A helical minibinder for an ESAT-6-like protein

The binder covered a long, mostly helical surface on an ESAT-6-like protein from Lachnospiraceae, possibly a single domain of it. Leucines and aromatic residues ran along this surface, with charged side chains at its edges and a tryptophan-bearing loop at one end. The 93-residue binder lay against it as two helices joined by a loop.

Target sequence: MGAFSVTSSEMTKRTTELRSKNQSLKKQITKLRDSKEALNSTWDGSAKKAFSSAVESDVSQMTNFSNLIEQYCSALDNIIANYETTEATNANTVAQRKY

Starting binder sequence: DLLEELREELEALVKIRKIFKAIGREFEELVEILREIVEDDDPGDGVPDALIAAIIEAFKEYKDRSRDTRDKLIEEFLKEALRRELEEREKDR

The predicted pose of the binder on its target:
Amino acid sequence: MGAFSVTSSEMTKRTTELRSKNQSLKKQITKLRDSKEALNSTWDGSAKKAFSSAVESDVSQMTNFSNLIEQYCSALDNIIANYETTEATNANTVAQRKY
Amino acid sequence: DLLEELREELEALVKIRKIFKAIGREFEELVEILREIVEDDDPGDGVPDALIAAIIEAFKEYKDRSRDTRDKLIEEFLKEALRRELEEREKDR
């Protein structure tokens, strides 16, 4: 097979790695939220409220990042599918070029 | 027992700090994979520039906030817990 097949396979492998690492991140985000909710205290002071609020804000930001990574993976899937078509189109366009 | 309660809260904070560290490593690994894809594979027009910019901005915001927030929150929490324990021993409230 040509270099194009190896490149497409390598990009598929990296997209799979991205998804795997993103799932690991999601697991850690869940652990963070669960650990914050398991924090047992008989007092409910301003420091605890500030800590809990900051953790929830961080969880929201981390979740947003993870969702952006999912969008990137979806874009990569489309790029991989279109890569063979685009290379064929580009080769045809160059072969038809007049100058 | 307030001492045992404080110890349990300390253990929970240590666990949360470890999870924050693991998340930091996951973020850096994800960004490194993204960097390699851009450098080696050049996805071209298939990935909007706005999406790449949003990912970079989210990573920068997380990295800056998590470092500062983590250290400051643990310090403030410990100071507050100690202060409240001393006040409860005096005030019984």

All structures and outcomes here were predicted by computer, and none was measured. Each design was made from the current lead, initially the starting binder, and compared with it. Residues belong to the binder unless identified as the target's.

1. Ile19Phe + Ile37Tyr + Glu76Val + Ala81Ile was disfavored by the calculation. Ile37, late in the first helix, had packed against target Arg14, Leu18 and Leu76, whereas tyrosine kept only the arginine. Phe19 added target Ser35, Val76 settled against target Ala47, and Ile81 found no stable partner. A poor fit of the ring at 37 may have outweighed the gains, although no substitution was tested alone.

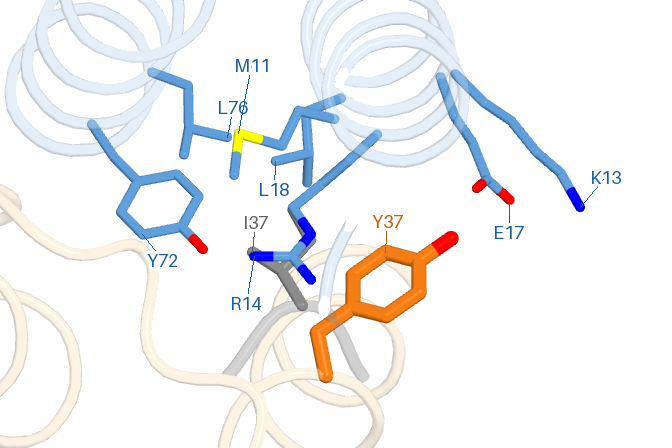
Ile37Tyr near target Arg14, Leu18 and Leu76, with the old side chain gray, the new one orange and target residues blue. Each close-up shows one of several predicted models, with close polar atoms joined by dashes; some don't hold up in repeat predictions, and the text doesn't count them.

2. Glu29Arg + Arg84Leu left predicted binding essentially unchanged. Reversing the charge at 29 traded a salt bridge with target Lys21 for one with target Glu17, so this edge offered a partner for either sign. Leu84, in the second helix, lay against target Trp43 as arginine had. The starting binder remained the lead.

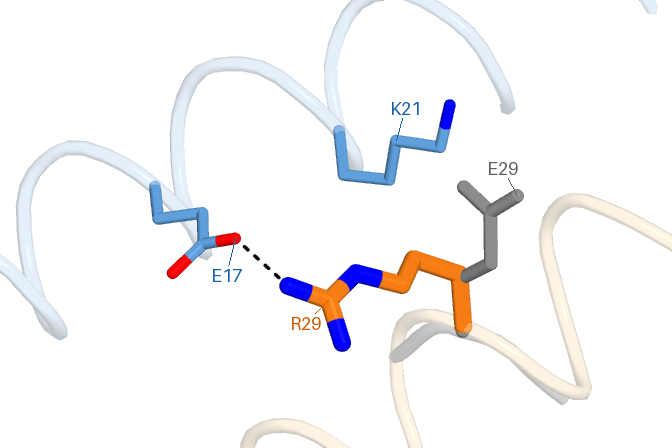
Glu29Arg beside target Glu17 and Lys21.

3. Ala12Lys + Ile19Leu was predicted to be tolerated, without displacing the lead. Leucine preserved the hydrophobic packing of position 19 against target Lys31 and Leu32. Lys12 reached farther than alanine, meeting target Ala38 and Leu39 and hydrogen bonding to the backbone of the former, but the extra contact brought no net benefit.

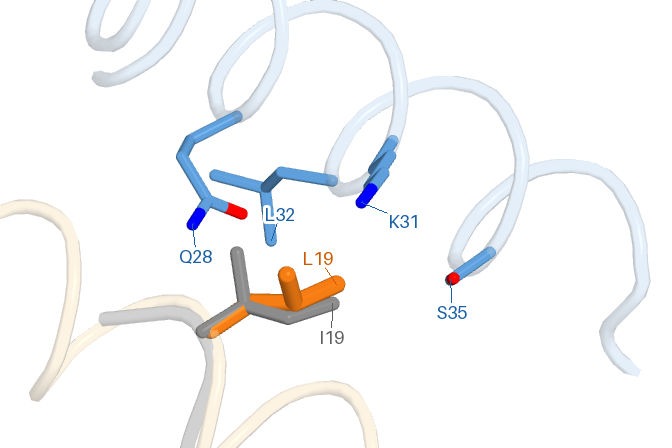
Ile19Leu beside target Lys31 and Leu32.

4. With Glu61Gln + Arg84Gln, predicted affinity stayed about level. Position 61 only grazed target Gln61 before and after, while Gln84 gave up most of arginine's contact with target Trp43. Neither original charge appeared important, and the lead was kept.

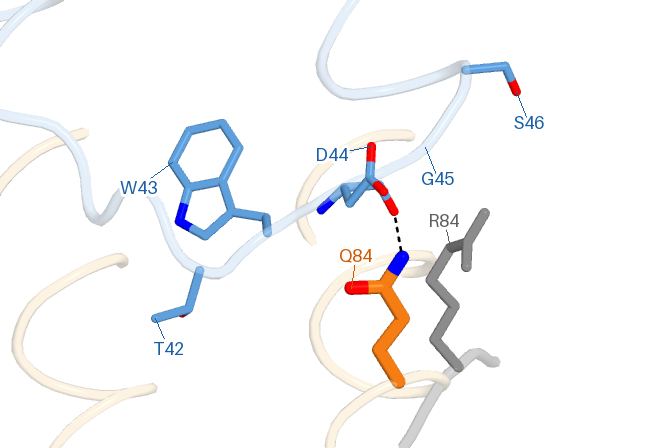
Arg84Gln near target Trp43.

5. Glu5Tyr + Ile19Asp + Leu51Glu + Phe59Tyr was predicted to be severely damaging. The binder could not be placed reliably, leaving only the old contacts as a guide. Ile19 had rested on target Lys31 and Leu32, and Leu51 on target Leu68, Gln71 and Tyr72. Carboxylates in these largely nonpolar sites would be costly to bury, a likelier cause than the changes at 5 and 59, which had made little contact.

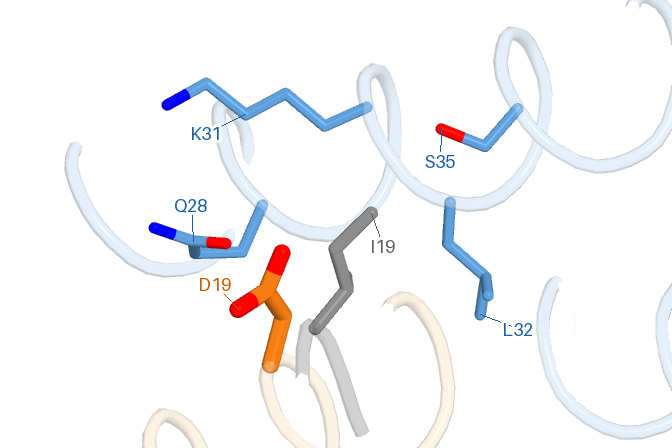
Ile19Asp superimposed on the lead complex, near target Lys31 and Leu32.

6. Phe20Leu + Phe27Met + Leu30Gln + Val47Glu made little difference to predicted binding and was not adopted. Leu20 kept target Leu32 but lost target Asp58 and Met62; Met27 also lost that methionine while retaining target Leu25 and Phe65. Gln30 preserved much of leucine's packing and hydrogen bonded to the backbone of target Lys21. In the loop, Glu47 left target Tyr72. The new bond may have offset the lighter packing.

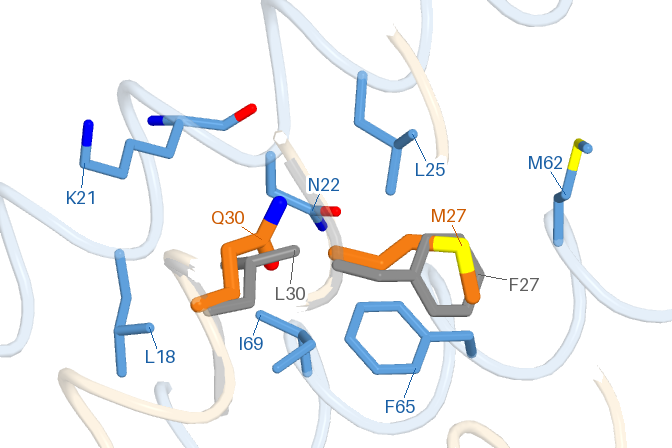
Leu30Gln and Phe27Met among target Lys21, Leu25, Met62 and Phe65.

7. Predicted binding was sharply reduced by Phe20Ala + Ile23Met, and no dependable complex emerged. In the lead, Phe20 had covered target Leu32, Asp58 and Met62, while Ile23 sat among target Leu25, Gln28, Ile29, Leu32 and Met62. Removing the ring while making its branched neighbor flexible probably disrupted the center of the interface, though their separate effects were unknown.

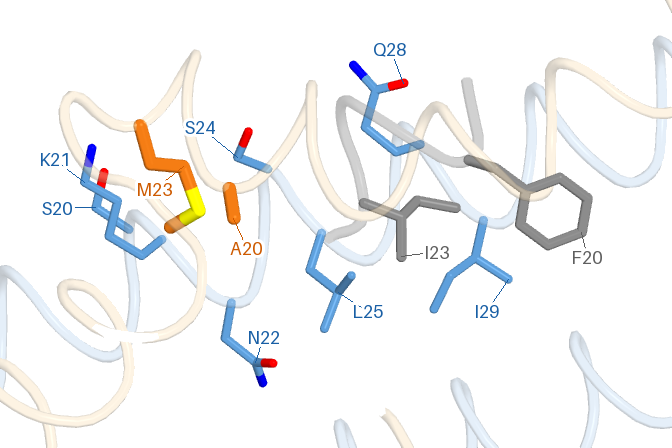
Ile23Met and Phe20Ala superimposed on the lead complex, with target Leu25, Gln28 and Ile29.

8. The calculation was indifferent to Ala22Gly + Val38Ser, so the lead stood. Position 22 brushed target Gln28 in both forms, and Ser38 lost valine's faint contact with target Tyr72. These peripheral sites evidently had little packing to lose.

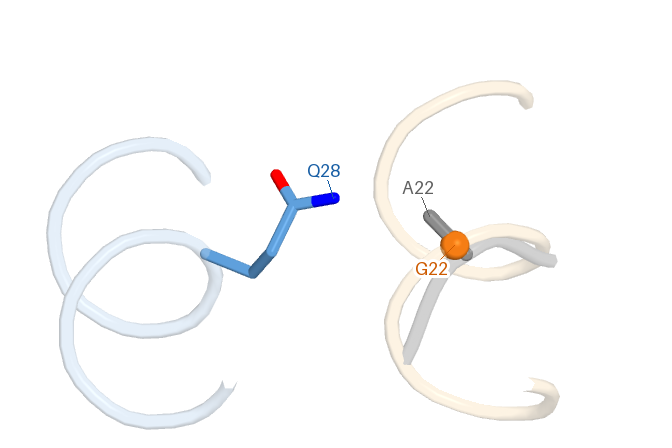
Ala22Gly beside target Gln28.

9. Glu9Asp + Lys21Asn + Phe27Met + Arg84Leu was predicted to improve binding and became the current lead. Glu9 had simply rested on target Leu39. The shorter aspartate kept that contact, hydrogen bonded to target Asn40 and Trp43, and formed a salt bridge with target Lys48. Leu2 and Glu5 also engaged the target loop. Asn21 had no stable partner, Met27 again lost target Met62, and Leu84 stayed on target Trp43. Since the last two had appeared in neutral designs, the polar network around Asp9 was the most plausible source of the gain, although it was not isolated.

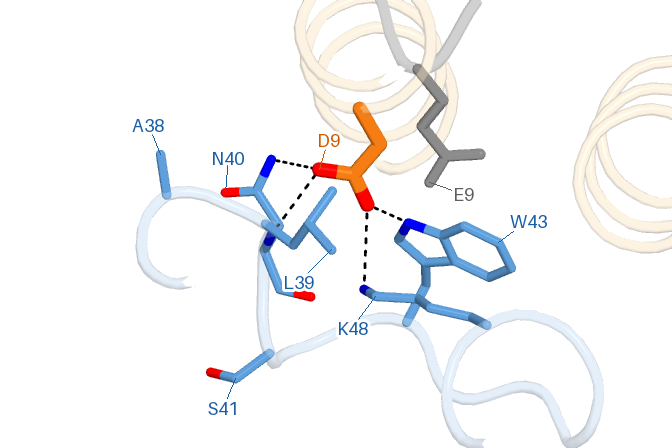
Glu9Asp with target Leu39, Asn40, Trp43 and Lys48.

10. Leu6Ile + Phe20His + Leu34Glu + Glu80Asn lowered predicted affinity. In the new lead, Glu80 hydrogen bonded to the backbone of target Ser46, Ala47 and Lys48; asparagine made no lasting contact. His20 moved from target Leu32, Val55 and Asp58 toward target Phe65, keeping target Met62. Glu34 exchanged target Tyr72 for target Met11 and Ile79, nonpolar company for a charge. Ile6 added target Leu39. Any of the three polar replacements could have contributed to the decline.

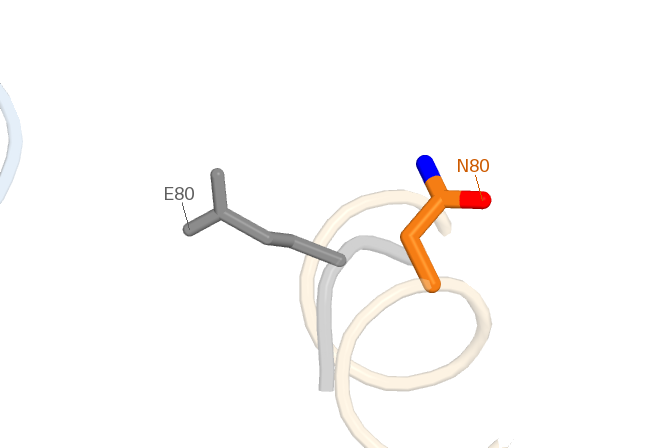
Glu80Asn, with the old binder superimposed on the new pose.

11. Ala58Gln + Phe59Val + Glu61Thr + Glu80Lys was tolerated in the calculation but not carried forward. Positions 58 and 59 still met target Phe65, and 61 remained marginal. Lys80 replaced glutamate's backbone hydrogen bonds with one to the backbone of target Thr42. The Glu80 bonds thus seemed replaceable, which pointed more toward positions 20 and 34 in the preceding design.

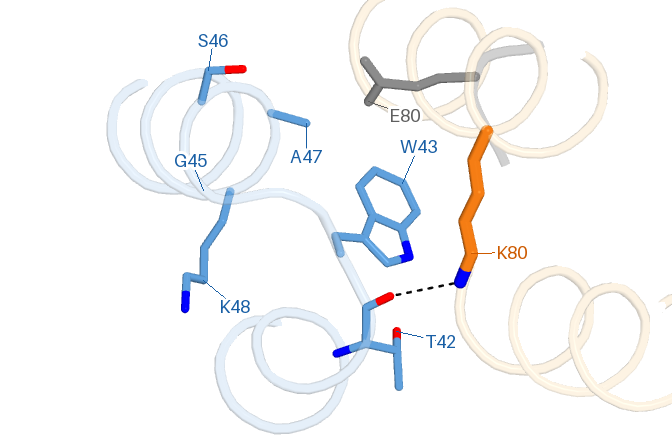
Glu80Lys beside the target segment from Thr42 to Lys48.

12. Ala12Val + Leu13Tyr + Glu26Arg + Pro43Glu was strongly disfavored by the calculation, which found no trustworthy binding arrangement. Leu13 had packed against target Phe51, and Glu26 had hydrogen bonded to target Ser24 and the backbone of target Leu25. Ala12 and Pro43 had been peripheral. Crowding by tyrosine, arginine's proximity to target Lys21 and a loop loosened by losing proline were all possible causes.

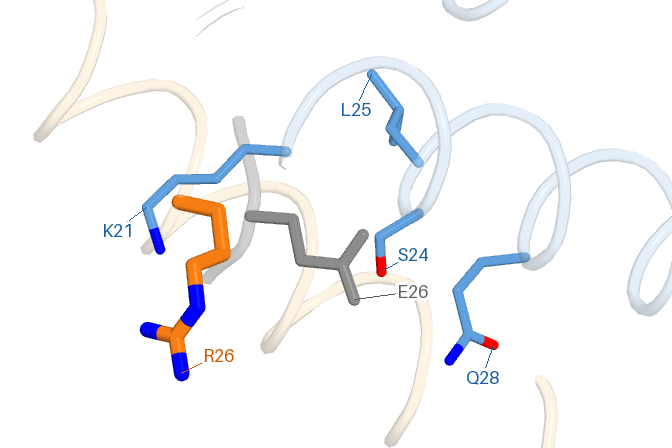
Glu26Arg superimposed on the lead complex, near target Lys21, Ser24 and Leu25.

13. Leu30Gln + Ala81Ile was predicted to be advantageous and became the current lead. Gln30 gave up target Leu25 and Ile69, kept target Leu18, Lys21, Asn22 and Phe65, and again hydrogen bonded to the backbone of target Lys21. Glutamine can pack through its methylene groups while offering a polar tip. Ile81 reached target Trp43, which alanine had not, although Asp9 lost its salt bridge. Both substitutions had appeared earlier in designs that brought no gain, so their value probably depended on the accompanying residues.

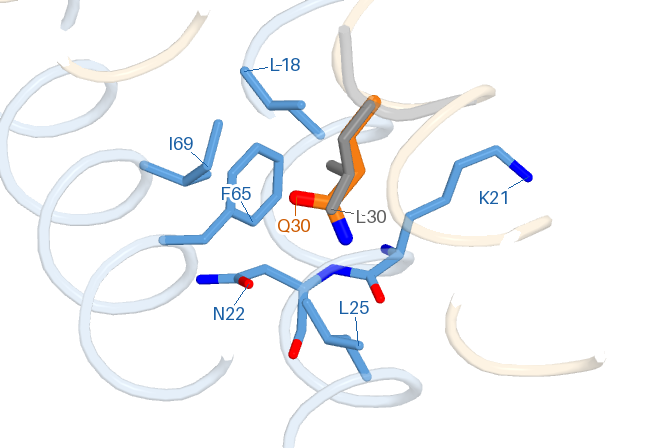
Leu30Gln among target Leu18, Lys21, Asn22 and Phe65.

14. Glu5Asp + Leu6Gln + Phe20Met + Tyr62Lys was predicted to impair binding. Contacts changed little: Asp5 retained the hydrogen bonds to target Asn40 and Thr42, Gln6 stayed on target Trp43, and Lys62 stayed on target Met62. Met20 lost target Val55 but kept target Leu32 and Asp58. That small loss did not clearly explain the result; more polar side chains at 6 and 62 may have suited their nonpolar partners less well.

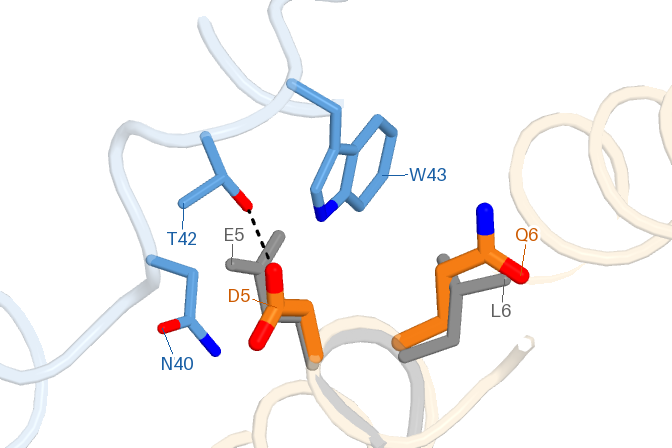
Glu5Asp and Leu6Gln beside target Asn40, Thr42 and Trp43.

15. Predicted affinity was much lower for Leu34Ala + Pro48Met. Ala34 still touched target Tyr72, and Met48, unlike proline, packed against target Tyr72, Ala75, Leu76 and Ile79. However, the binder shifted, and at its other end Glu5 lost its hold on target Asn40 and Thr42. The new local packing, together with the smaller residue at 34, may have pulled the helices out of register with the target.

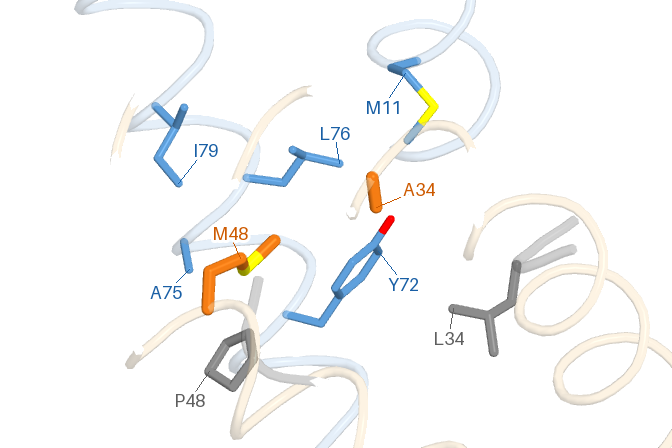
Pro48Met and Leu34Ala near target Tyr72, Ala75, Leu76 and Ile79.

16. Glu5Thr + Ile33Arg + Phe59Met + Tyr62Thr greatly reduced predicted binding. Ile33 had fitted among target Arg14, Glu17, Leu18 and Lys21. In a displaced complex, Arg33 paired with target Glu10 but lay close to the like charge of target Arg14. Thr5 traded its position's hydrogen bonds for contact with target Leu39, Thr62 moved from target Met62 to Phe65, and Met59 stayed on that ring. Repulsion and lost packing at 33 offered one explanation.

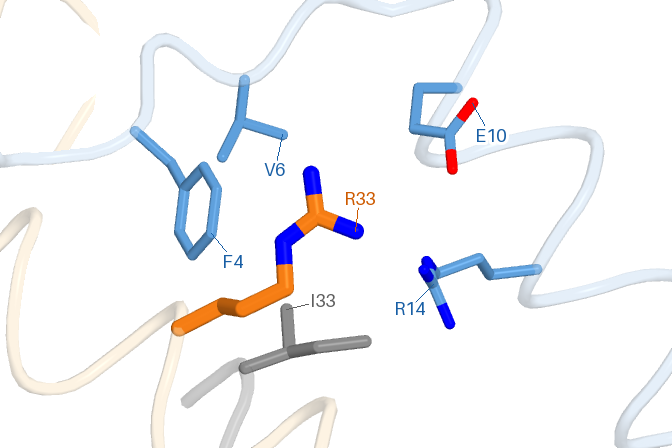
Ile33Arg near target Glu10 and Arg14, with the old binder superimposed on the new pose.

17. Arg70Asp + Phe77Tyr was predicted to impair binding severely. Asp70 lost arginine's salt bridge with target Asp58. Phe77 had nestled among target Leu39, Trp43, Lys48 and Phe51, but the binder moved and tyrosine merely skimmed target Val55. Either the broken ion pair or a hydroxyl forced into a snug, largely nonpolar pocket could have been responsible.

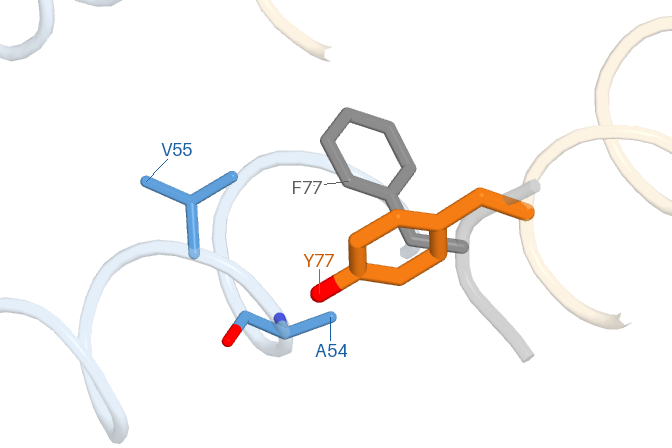
Phe77Tyr near target Ala54 and Val55, with the old binder superimposed on the new pose.

18. Ala12Ile + Arg70Asp gave about the same predicted affinity as the lead, which was retained. Ile12 packed against target Ser35, Ala38 and Leu39, where alanine had made only slight contact. Asp70 sat near target Asp58, like charge against like, without a net penalty. Unless Ile12 was compensating, the salt bridge was dispensable, and Phe77Tyr was the likelier cause of the preceding loss.

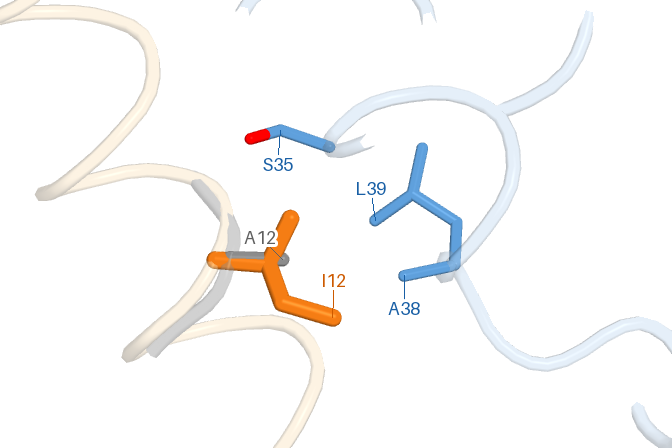
Ala12Ile beside target Ser35, Ala38 and Leu39.

19. For Glu5Asn + Gly46Glu, predicted binding was effectively unchanged, and the lead was kept. Asn5 preserved the hydrogen bonds to target Asn40 and Thr42, suggesting that they needed no negative charge. In the loop, Glu46 made firmer contact with target Ile79 than glycine had, to no evident advantage.

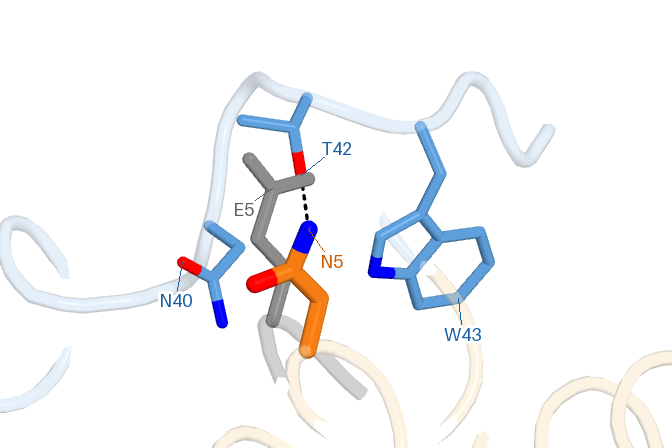
Glu5Asn beside target Asn40, Thr42 and Trp43.

The best design overall was design 13, which carried Glu9Asp + Lys21Asn + Phe27Met + Leu30Gln + Ala81Ile + Arg84Leu. It had a confidently modelled interface and higher predicted affinity than the starting binder.

Final binder sequence: DLLEELREDLEALVKIRKIFNAIGREMEEQVEILREIVEDDDPGDGVPDALIAAIIEAFKEYKDRSRDTRDKLIEEFLKEILRLELEEREKDR

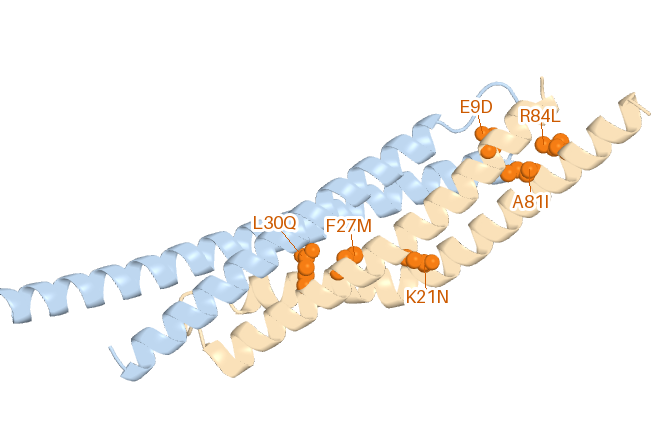
The final complex, with the target pale blue, the binder pale orange and side chains that differ from the start as orange spheres.

Most substitutions were assessed in groups, so the target's preferences remained inferences. The predictions favored a continuous hydrophobic strip: Leu13 against target Phe51, isoleucine or leucine at 19, Phe20 and Ile23 around target Leu32, and Ile33, Leu34, Ile37, Leu51 and Ile55 over the region spanning target Leu18, Leu68 and Tyr72. Leucine at 20 was tolerated in one combination, whereas designs with alanine, histidine or methionine there fared worse. Around target Trp43, the calculations favored Phe77 in its pocket, with aliphatic residues at 6 and 81.

The favored polar groups had specific partners: a short aspartate at 9 for target Asn40 and Trp43, a hydrogen-bonding residue at 5 for target Thr42, and glutamine at 30 for the backbone of target Lys21. Acidic residues at 36, 40 and 41 complemented target Arg14. Positions 12, 29, 61 and 84 accepted varied chemistry. The predictions argued against charges within the hydrophobic strip, larger or hydroxyl-bearing rings at 13, 37 and 77, and removal of the loop prolines, and they gave little reward for extra contacts at the rim.